# Reworking a nanobody interface against the phosphocarrier protein HPr

The target was HPr, a small phosphocarrier protein from Arthrobacter; proteins of this family relay phosphate groups during bacterial sugar uptake. The sequence used may be one domain of it.

Target sequence: MYTRKATIAASVGLHARPAAVFVRAVNKTGLPITLAKAGLAPVDGRSLLEVMSADFACGCEVEIAVAAGSHDDSHVRRAIDQLAQLLLTDLTDPA

The binder was a nanobody of 113 residues, numbered here sequentially along the chain.

Starting binder sequence: QVQLVESGGGLVQPGRSLRLSCAASGYTVSKYIRAWYRQAPGKQRELVASIFVDGEADYADSVKGRFTISRDNGKNTVYLQMNSLKPEDTAVYYCNVLFFDYWGQGTQVTVSS

Predicted complex (target, then binder):
């Protein structure tokens, strides 16, 4: 199973607009992406409520994966890599 | 206002090269994941290449080894060097901020004898 870790760069963490930016990106992939803190149960990355409730703070290391039962192909791996790289940004809309 | 302006397209023979440019304004190129997409007539838009914040690049299998994405942060510009062009590379090429709905008008690339 392919996973990637990334450290959240956004100063407010995955809250407010940064969280909405990230969750929208997850939904654009069309994949059941999960987010987890080390050693904790994953949350649904497609759910803004679950993402914000998990309290992913700035500097937190997050593990990005796809939900169990999904195929691990090059499309899935590319999407996970892209989302991990997105967490290294400040998660601001360019506009 | 975010603006993306593609240029460098044209009509070329198979095996030739083109370099596409995407000038950006209203935001800093290096803070975002930048991507090139292409859309051939009657087909869905497809991701061709992306350049990550750390400078690493990723490519669609169909262009790997032939295309190179790069950026010049001083000019706030992203490039796509397209070598060994094939007729199947014919498409409108768009630059984009990955995961955001900001698109340029596109630049036509036509590879034909």
């Amino acid at each position: 199973m392919y996973t990637r870790k990334a450290t959240i760069a956004a100063s407010v963490g995955l809250h407010a607009r940064p969280a909405a930016v990230f969750v929208r990106a997850v939904n654009k992939t069309g994949l059941p992406i999960t987010l987890a803190k080390a050693g904790l149960a994953p949350v649904d990355g497609r759910s803004l409520l679950e993402v914000m409730s998990a309290d992913f703070a700035c500097g937190c290391e997050v593990e990005i994966a796809v939900a169990a039962g999904s195929h691990d192909d090059s499309h899935v791996r590319r999407a996970i890599d892209q989302l991990a790289q997105l967490l290294l940004t400040d998660l601001t809309d360019p506009a | 206002q975010v603006q993306l302006v593609e240029s460098g397209g044209g009509l070329v023979q198979p095996g030739r090269s083109l370099r596409l440019s995407c000038a950006a304004s209203g935001y800093t190129v290096s803070k975002y994941i930048r991507a090139w997409y292409r859309q051939a007539p009657g087909k869905q838009r497809e991701l061709v290449a992306s350049i990550f914040v750390d400078g690493e690049a990723d490519y669609a299998d169909s262009v790997k080894g032939r295309f190179t994405i790069s950026r010049d942060n001083g000019k706030n510009t992203v490039y796509l060097q397209m070598n060994s062009l094939k007729p199947e590379d014919t498409a409108v090429y768009y630059c984009n901020v990955l995961f955001f709905d900001y698109w340029g008008q596109g630049t036509q690339v036509t590879v034909s004898s």

The site combines a helical face, including R24, A25, K28, R78, Q82, Q85 and L86, with a loop running from T89 to A95. It therefore offers positive charge on the helices, glutamines between them, and a loop that mixes the acidic D90 and D93 with the nonpolar P94.

In the starting model, the nanobody's CDR1 residue Y32 hydrogen-bonded to T92 and packed against P94, while I33 packed on Q85 and L86. In CDR2, F52 lay against Q82 and Q85, D54 hydrogen-bonded to Q85, and D58 formed a salt bridge with R78. In CDR3, F99 packed on A25, Q82, L83 and L86. Its neighbor F100 packed on V21, T92, D93 and P94, D101 paired with R24 and K28, and Y102 met D93, P94 and A95.

Both the structures and the binding outcomes were computed, not measured, so every verdict below is a prediction. Each design mutated the running best, meaning the most favorable sequence found up to that point.

## 1. Y32V

Design Y32V, modelled against the target, showed a large loss in predicted affinity, so Y32 stayed. This CDR1 tyrosine had hydrogen-bonded to both T92 and its backbone while packing on P94. With valine, no reliable placement of the binder emerged, so no new contacts could be read. Valine is smaller and has no hydroxyl, which may be why it could not stand in for tyrosine beside this loop.

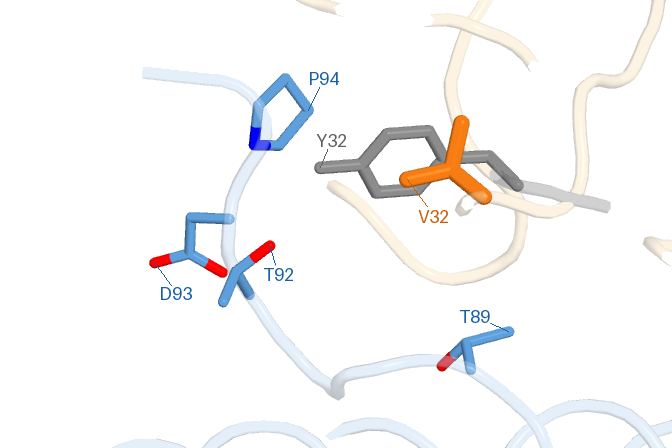
Close-up of Y32V, with the old side chain in gray, the new one in orange, and target residues T89, T92, D93 and P94 in blue. The close-ups each come from a single predicted structure, whose polar contacts are dashed; the description keeps to bonds found in a majority of the models.

## 2. F52Q

The modelling of F52Q suggested plainly poorer binding to the target, and F52 was kept. In CDR2, the phenylalanine had packed across Q82 and Q85 on the target's helical face. Glutamine kept the contact with Q85 but lost the one with Q82. The neighboring V53 gained packing on T89, which did not make up the difference. A likely reason is that glutamine's polar chain covers less of this surface than an aromatic ring.

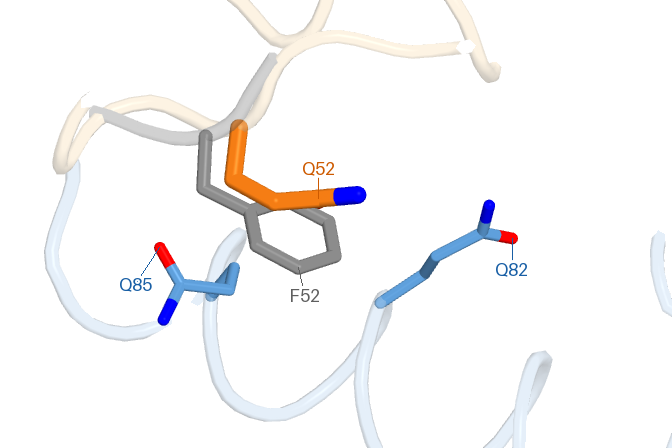
Close-up of F52Q beside target residues Q82 and Q85.

## 3. F52T, F99V and F100M

With F52T, F99V and F100M together, the complex was predicted to weaken greatly, and all three phenylalanines were retained. F52 had covered Q82 and Q85, F99 had packed on A25, Q82, L83 and L86, and F100 had reached V21, T92, D93 and P94. The triple mutant had no dependable predicted pose, so its contacts cannot be compared. Removing three aromatic rings at once may have cost too much nonpolar surface, but this design cannot say which loss mattered most.

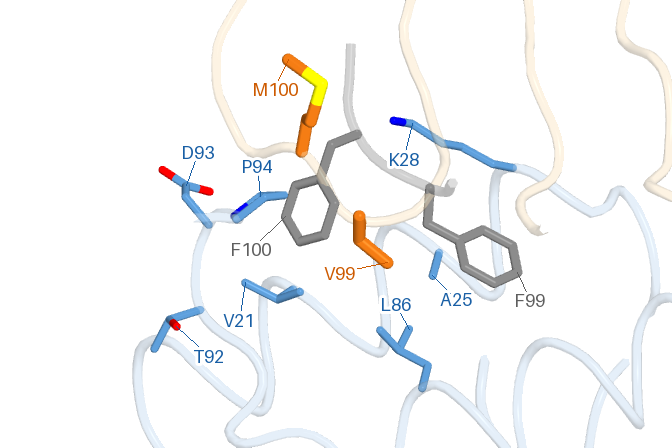
Close-up of F99V and F100M, with target residues V21, A25, K28, L86, T92, D93 and P94.

## 4. Y102W

Carrying Y102W, the binder was expected to attach to the target less firmly, so Y102 remained. This CDR3 tyrosine had hydrogen-bonded to D93 and packed on D93, P94 and A95. Tryptophan retained only the packing on P94. Elsewhere, V2 lost its contacts with P94 and A95, and Y32 lost one of its hydrogen bonds to T92. Tryptophan is aromatic but bulkier, and it lacks tyrosine's hydroxyl, which may explain the poorer fit beside D93.

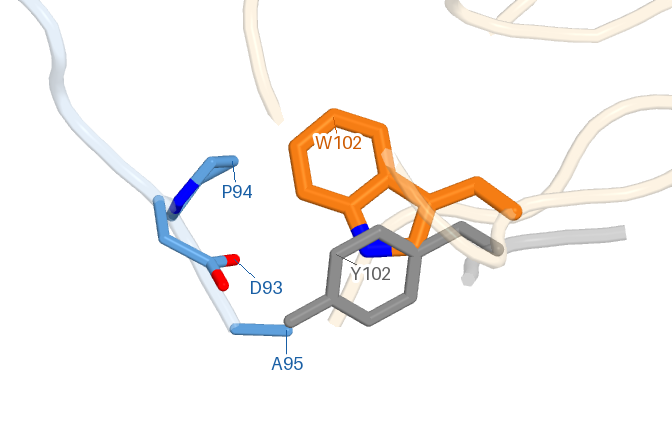
Close-up of Y102W near target residues D93, P94 and A95.

## 5. Y32L

For Y32L, predicted affinity was far lower than that of the running best, and Y32 was kept again. Leucine lost both hydrogen bonds to T92 and the packing on P94, leaving only marginal contact with T89, D90 and T92. Nearby, I33 and V53 gained packing on T89, and V2 gained a backbone hydrogen bond with P94. Against that, Y27 lost P94, V2 lost A95, and Y102 lost its hydrogen bond to D93. Leucine is greasy but cannot hydrogen-bond through its side chain, a plausible reason for the drop.

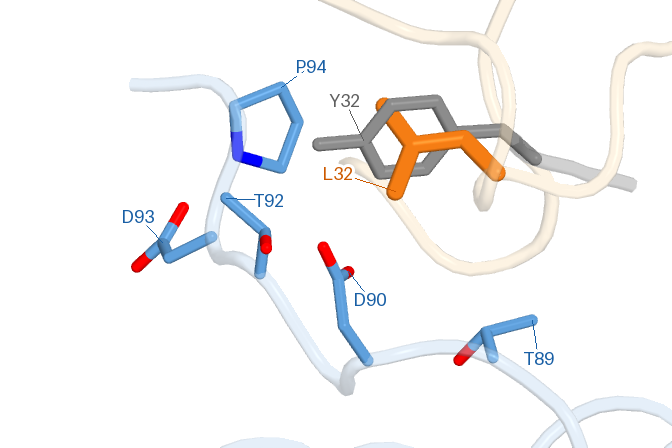
Close-up of Y32L with target residues T89, D90, T92, D93 and P94.

## 6. F52T

With F52T built into the binder, the target was predicted to find it a looser partner, and F52 stayed in the running best. Threonine at this CDR2 position still touched Q85 but no longer packed on Q82. That is the same contact lost with glutamine in design 2. Threonine is small and has no ring, so it probably left part of the helical surface uncovered.

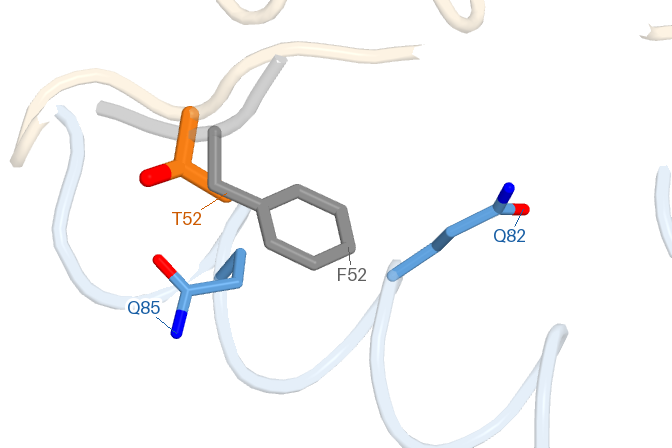
Close-up of F52T beside target residues Q82 and Q85.

## 7. T28S, F52Y and V53I

Design T28S, F52Y and V53I, modelled against the target, showed a gain in predicted affinity. All three mutations were carried forward into a new running best. Y52 kept the packing that F52 had made on Q82 and Q85. At position 53, where valine had made only slight contact, isoleucine packed on T89, and its backbone hydrogen-bonded to Q85. Residue 28 had no steady contact with the target before or after. Isoleucine's extra bulk may have helped, but the three mutations were not separated.

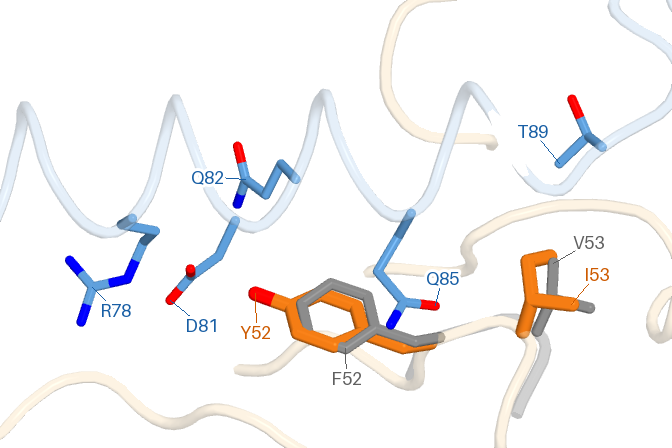
Close-up of F52Y and V53I, with target residues R78, D81, Q82, Q85 and T89.

## 8. K31R, I33V and L98V

The modelling of K31R, I33V and L98V suggested much poorer binding to the target, so none was carried forward. R31 formed a new salt bridge with D90, where K31 had made only slight contact. V33 kept Q85 but lost L86, and V98 still packed on Q82. Around them, S50 gained a hydrogen bond to Q82, Y52 reached D81 and F100 reached L86, while I53 lost T89 and D54 lost its hydrogen bond to Q85. Valine's smaller size may have left gaps, but the mixed contacts do not fully explain so large a drop.

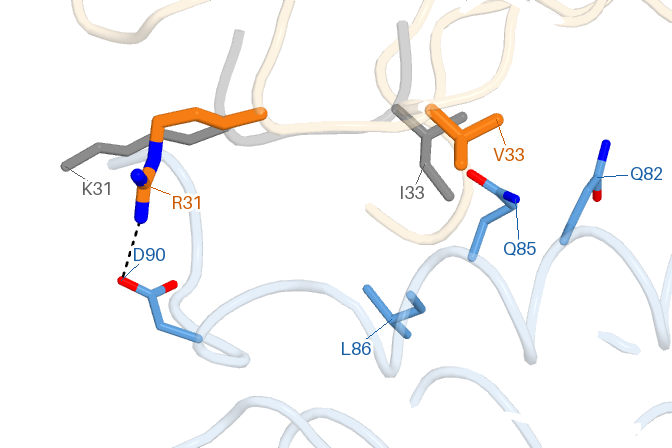
Close-up of I33V and K31R, with target residues Q82, Q85, L86 and D90.

## 9. R34M

With R34M, the complex was predicted to strengthen, and M34 joined the running best. Residue 34 lies in CDR1 but had no steady contact with the target as either arginine or methionine. Two changes appeared elsewhere: the backbone of F99 gained a hydrogen bond to K28, and the backbone of I53 lost its hydrogen bond to Q85. Swapping a charged side chain for a nonpolar one may have acted through the nanobody's own packing, but the contacts do not settle the cause.

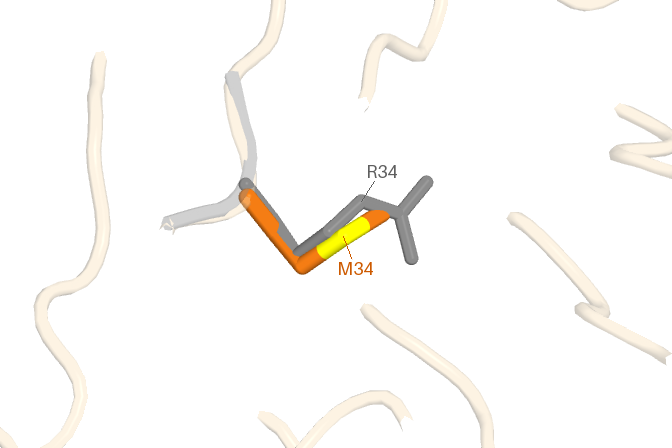
Close-up of R34M, where no target residue is close enough to be drawn.

## 10. F100Y

Carrying F100Y, the binder was expected to attach to the target about as firmly as before, so the running best kept F100. Tyrosine still packed on V21, T92 and P94 and added a hydrogen bond to the backbone of T92, but it lost packing on D93. K31 gained a salt bridge with D90, and Y32 gained a hydrogen bond to the backbone of D93. Meanwhile, Y102 lost both its hydrogen bond to D93 and its packing there. The new polar contacts may simply have offset the lost ones.

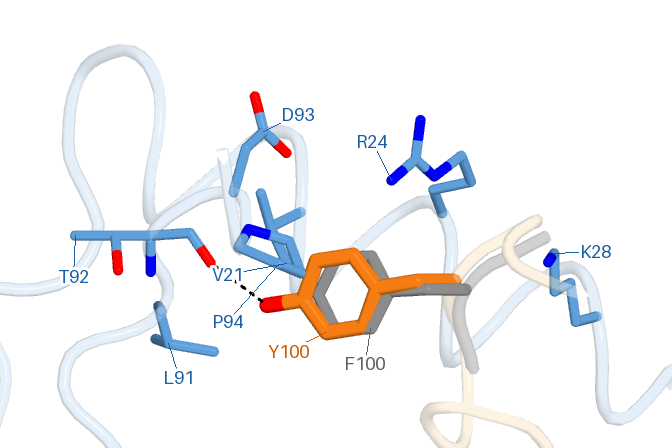
Close-up of F100Y among target residues V21, R24, K28, L91, T92, D93 and P94.

## 11. Y32F, S50R and D54E

For Y32F, S50R and D54E together, predicted affinity was far lower than that of the running best, which stayed unchanged. Before mutation, Y32 held T92 and P94, S50 lay close to Q82, and D54 hydrogen-bonded to Q85. The mutant could not be placed dependably, so none of the new side chains had readable contacts. Phenylalanine keeps the ring of Y32 but not its hydroxyl, while S50R adds bulk and positive charge. Either could have hurt, and the design does not separate them from D54E.

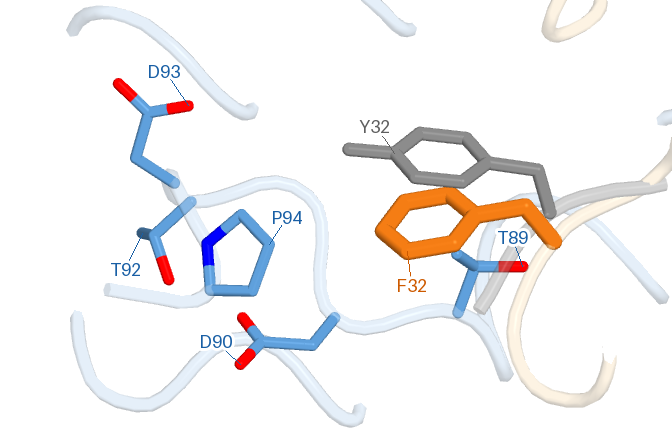
Close-up of Y32F, with target residues T89, D90, T92, D93 and P94.

## 12. Y32L, Y52Q and D58E

With Y32L, Y52Q and D58E built in, the target was predicted to find the binder a much looser partner, and all three were dropped. The binder shifted on the surface. L32 left T92 and P94 for Q82 and Q85, while Q52 gave up its packing on Q85 for slight contact with R78. E58 preserved the salt bridge with R78, as expected of another acid. V2 and Y27 moved onto L91, and the backbone of I33 bonded to Q82. Loss of the two tyrosine rings may have loosened the original placement, though their effects were not isolated.

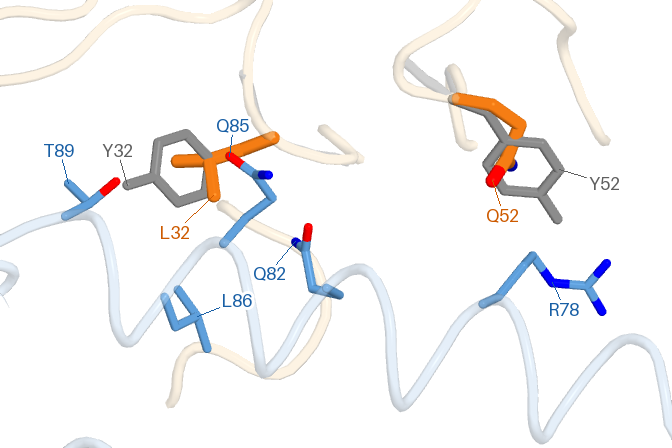
Close-up of Y32L and Y52Q, with the old binder laid onto the new pose and target residues R78, Q82, Q85, L86 and T89 shown.

## 13. Y27L, D54T and Y59D

Design Y27L, D54T and Y59D, modelled against the target, showed essentially no change in predicted affinity, and the running best was left as it was. L27 still packed on P94, as Y27 had. T54 lost the hydrogen bond to Q85, keeping only slight contact with Q85 and L88. D59 kept the backbone hydrogen bond to R78, a contact that does not come from the side chain. K64 now sat near the similarly charged R78. Preserved contacts at 27 and 59 may have limited the cost, but individual effects could be hidden in the sum.

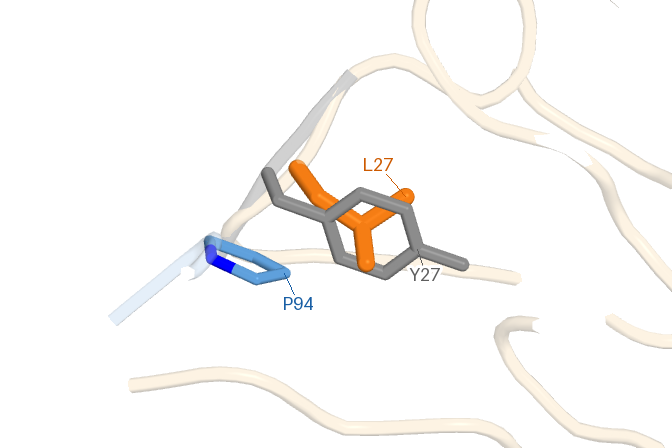
Close-up of Y27L against target residue P94.

## 14. Y32F, Y59N and Y102R

The modelling of Y32F, Y59N and Y102R suggested much poorer binding to the target, so the three tyrosines remained. Y32 had hydrogen-bonded to T92 and packed on P94, the backbone of Y59 had bonded to R78, and Y102 had hydrogen-bonded to D93 while packing on D93 and P94. No trustworthy pose was found for the mutant. Losing hydroxyls and aromatic surface near the loop may have contributed, but the blame cannot be assigned to one position.

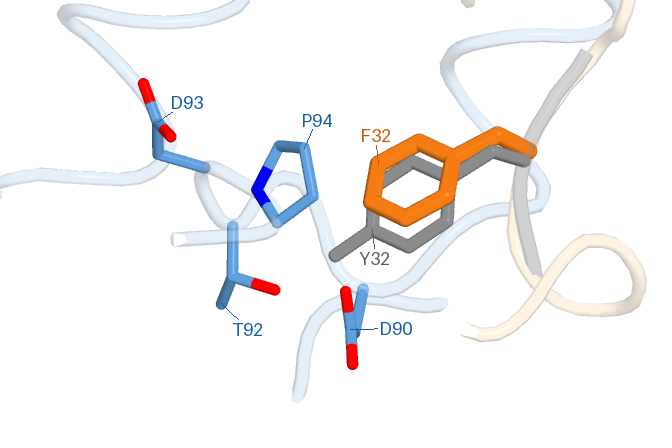
Close-up of Y32F, with the variant laid onto the earlier design's pose near target residues D90, T92, D93 and P94.

## 15. Y27G, Y32L and F99I

With Y27G, Y32L and F99I, the complex was predicted to weaken greatly, and none of the mutations was kept. Y27 had packed on P94 and Y32 had held T92 and P94. F99 had packed on A25, Q82, L83 and L86, with its backbone bonded to K28. The mutant's position on the target was too uncertain to interpret. All three changes removed an aromatic ring, a possible shared weakness, although Y32L had already fared badly alone.

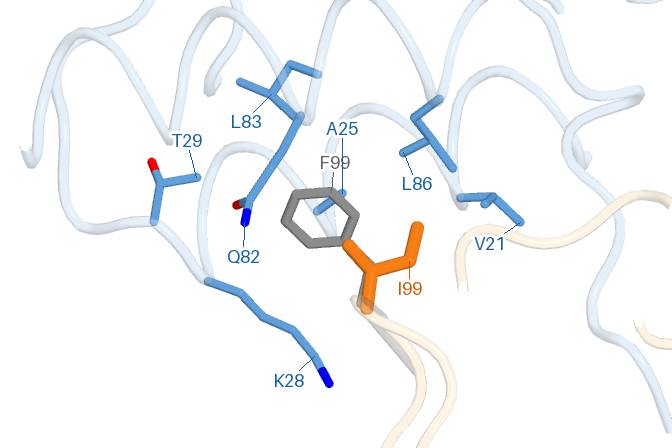
Close-up of F99I, with the variant laid onto the earlier design's pose among target residues V21, A25, K28, T29, Q82, L83 and L86.

## 16. F100Y, D101E and Y102F

Carrying F100Y, D101E and Y102F, the binder was expected to attach to the target far less firmly, and the running best did not change. Previously, F100 packed on V21, T92, D93 and P94, D101 paired with R24 and K28, and Y102 hydrogen-bonded to D93. The altered CDR3 gave no dependable pose. Since F100Y alone had been neutral, the trouble probably involved D101E, Y102F or the combination. Glutamate is longer than aspartate, and phenylalanine lacks tyrosine's hydroxyl, so either change could have contributed.

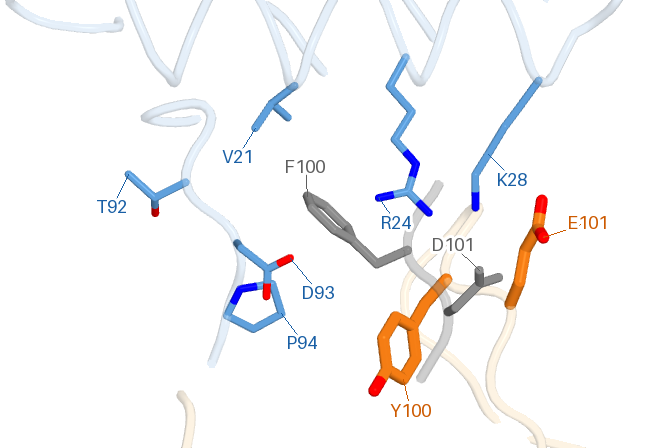
Close-up of F100Y and D101E, with the variant laid onto the earlier design's pose near target residues V21, R24, K28, T92, D93 and P94.

## 17. Y27S

For Y27S, predicted affinity was similar to that of the running best, so Y27 was retained. Serine made only slight contact with P94, where tyrosine had packed. Around it, Q1 gained packing on A95, V2 exchanged its packing on A95 for a backbone hydrogen bond with P94, and K31 formed a salt bridge with D90. These gains may have compensated for serine's smaller surface.

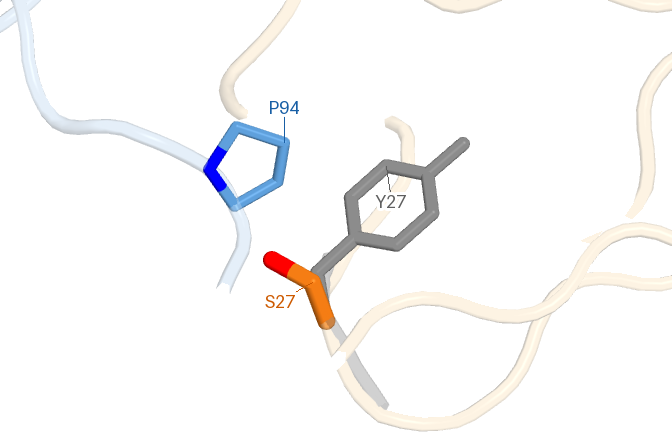
Close-up of Y27S beside target residue P94.

## The best design

The overall best was the design reached with R34M. It carried T28S, R34M, F52Y and V53I, and its predicted affinity was far better than that of the starting binder.

Final binder sequence: QVQLVESGGGLVQPGRSLRLSCAASGYSVSKYIMAWYRQAPGKQRELVASIYIDGEADYADSVKGRFTISRDNGKNTVYLQMNSLKPEDTAVYYCNVLFFDYWGQGTQVTVSS

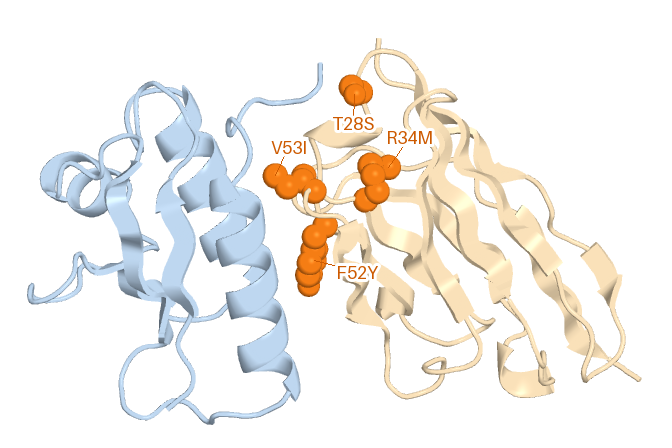
The whole final complex, with the target in pale blue, the binder in pale orange, and the side chains that differ from the start as orange spheres.

## What this target wants from a binder

The predictions favored tyrosine at position 32, where its side chain could hydrogen-bond to T92 and pack on P94. Valine and leucine each did far worse alone, and phenylalanine appeared only in failing combinations. Position 102 also favored tyrosine, near D93 and P94: tryptophan was worse alone, while arginine and phenylalanine were tried only in groups that failed.

Position 52 called for an aromatic side chain over the glutamines of the helical face. Glutamine and threonine were each worse than phenylalanine, while tyrosine was part of an improved trio. Isoleucine at 53 belonged to the same trio, so its own value remains likely but unproven. Position 100 accepted phenylalanine or tyrosine about equally.

At 99, the broad nonpolar contacts argue for keeping phenylalanine, though valine and isoleucine were never tested alone. The acids at 58 and 101 suited the positive R78, R24 and K28. Glutamate at 58 kept its salt bridge, but in a failing group, and glutamate at 101 also failed in company.

Position 27 was forgiving, with serine neutral alone and leucine neutral in a group. Position 34 favored methionine over arginine without touching the target, a reminder that residues behind the interface can matter. The main things to avoid were small or purely greasy replacements for Y32 and ringless ones at 52. Nor should a new salt bridge with D90 be taken as a gain in itself: it appeared in designs predicted to be neutral and in one predicted to be far worse.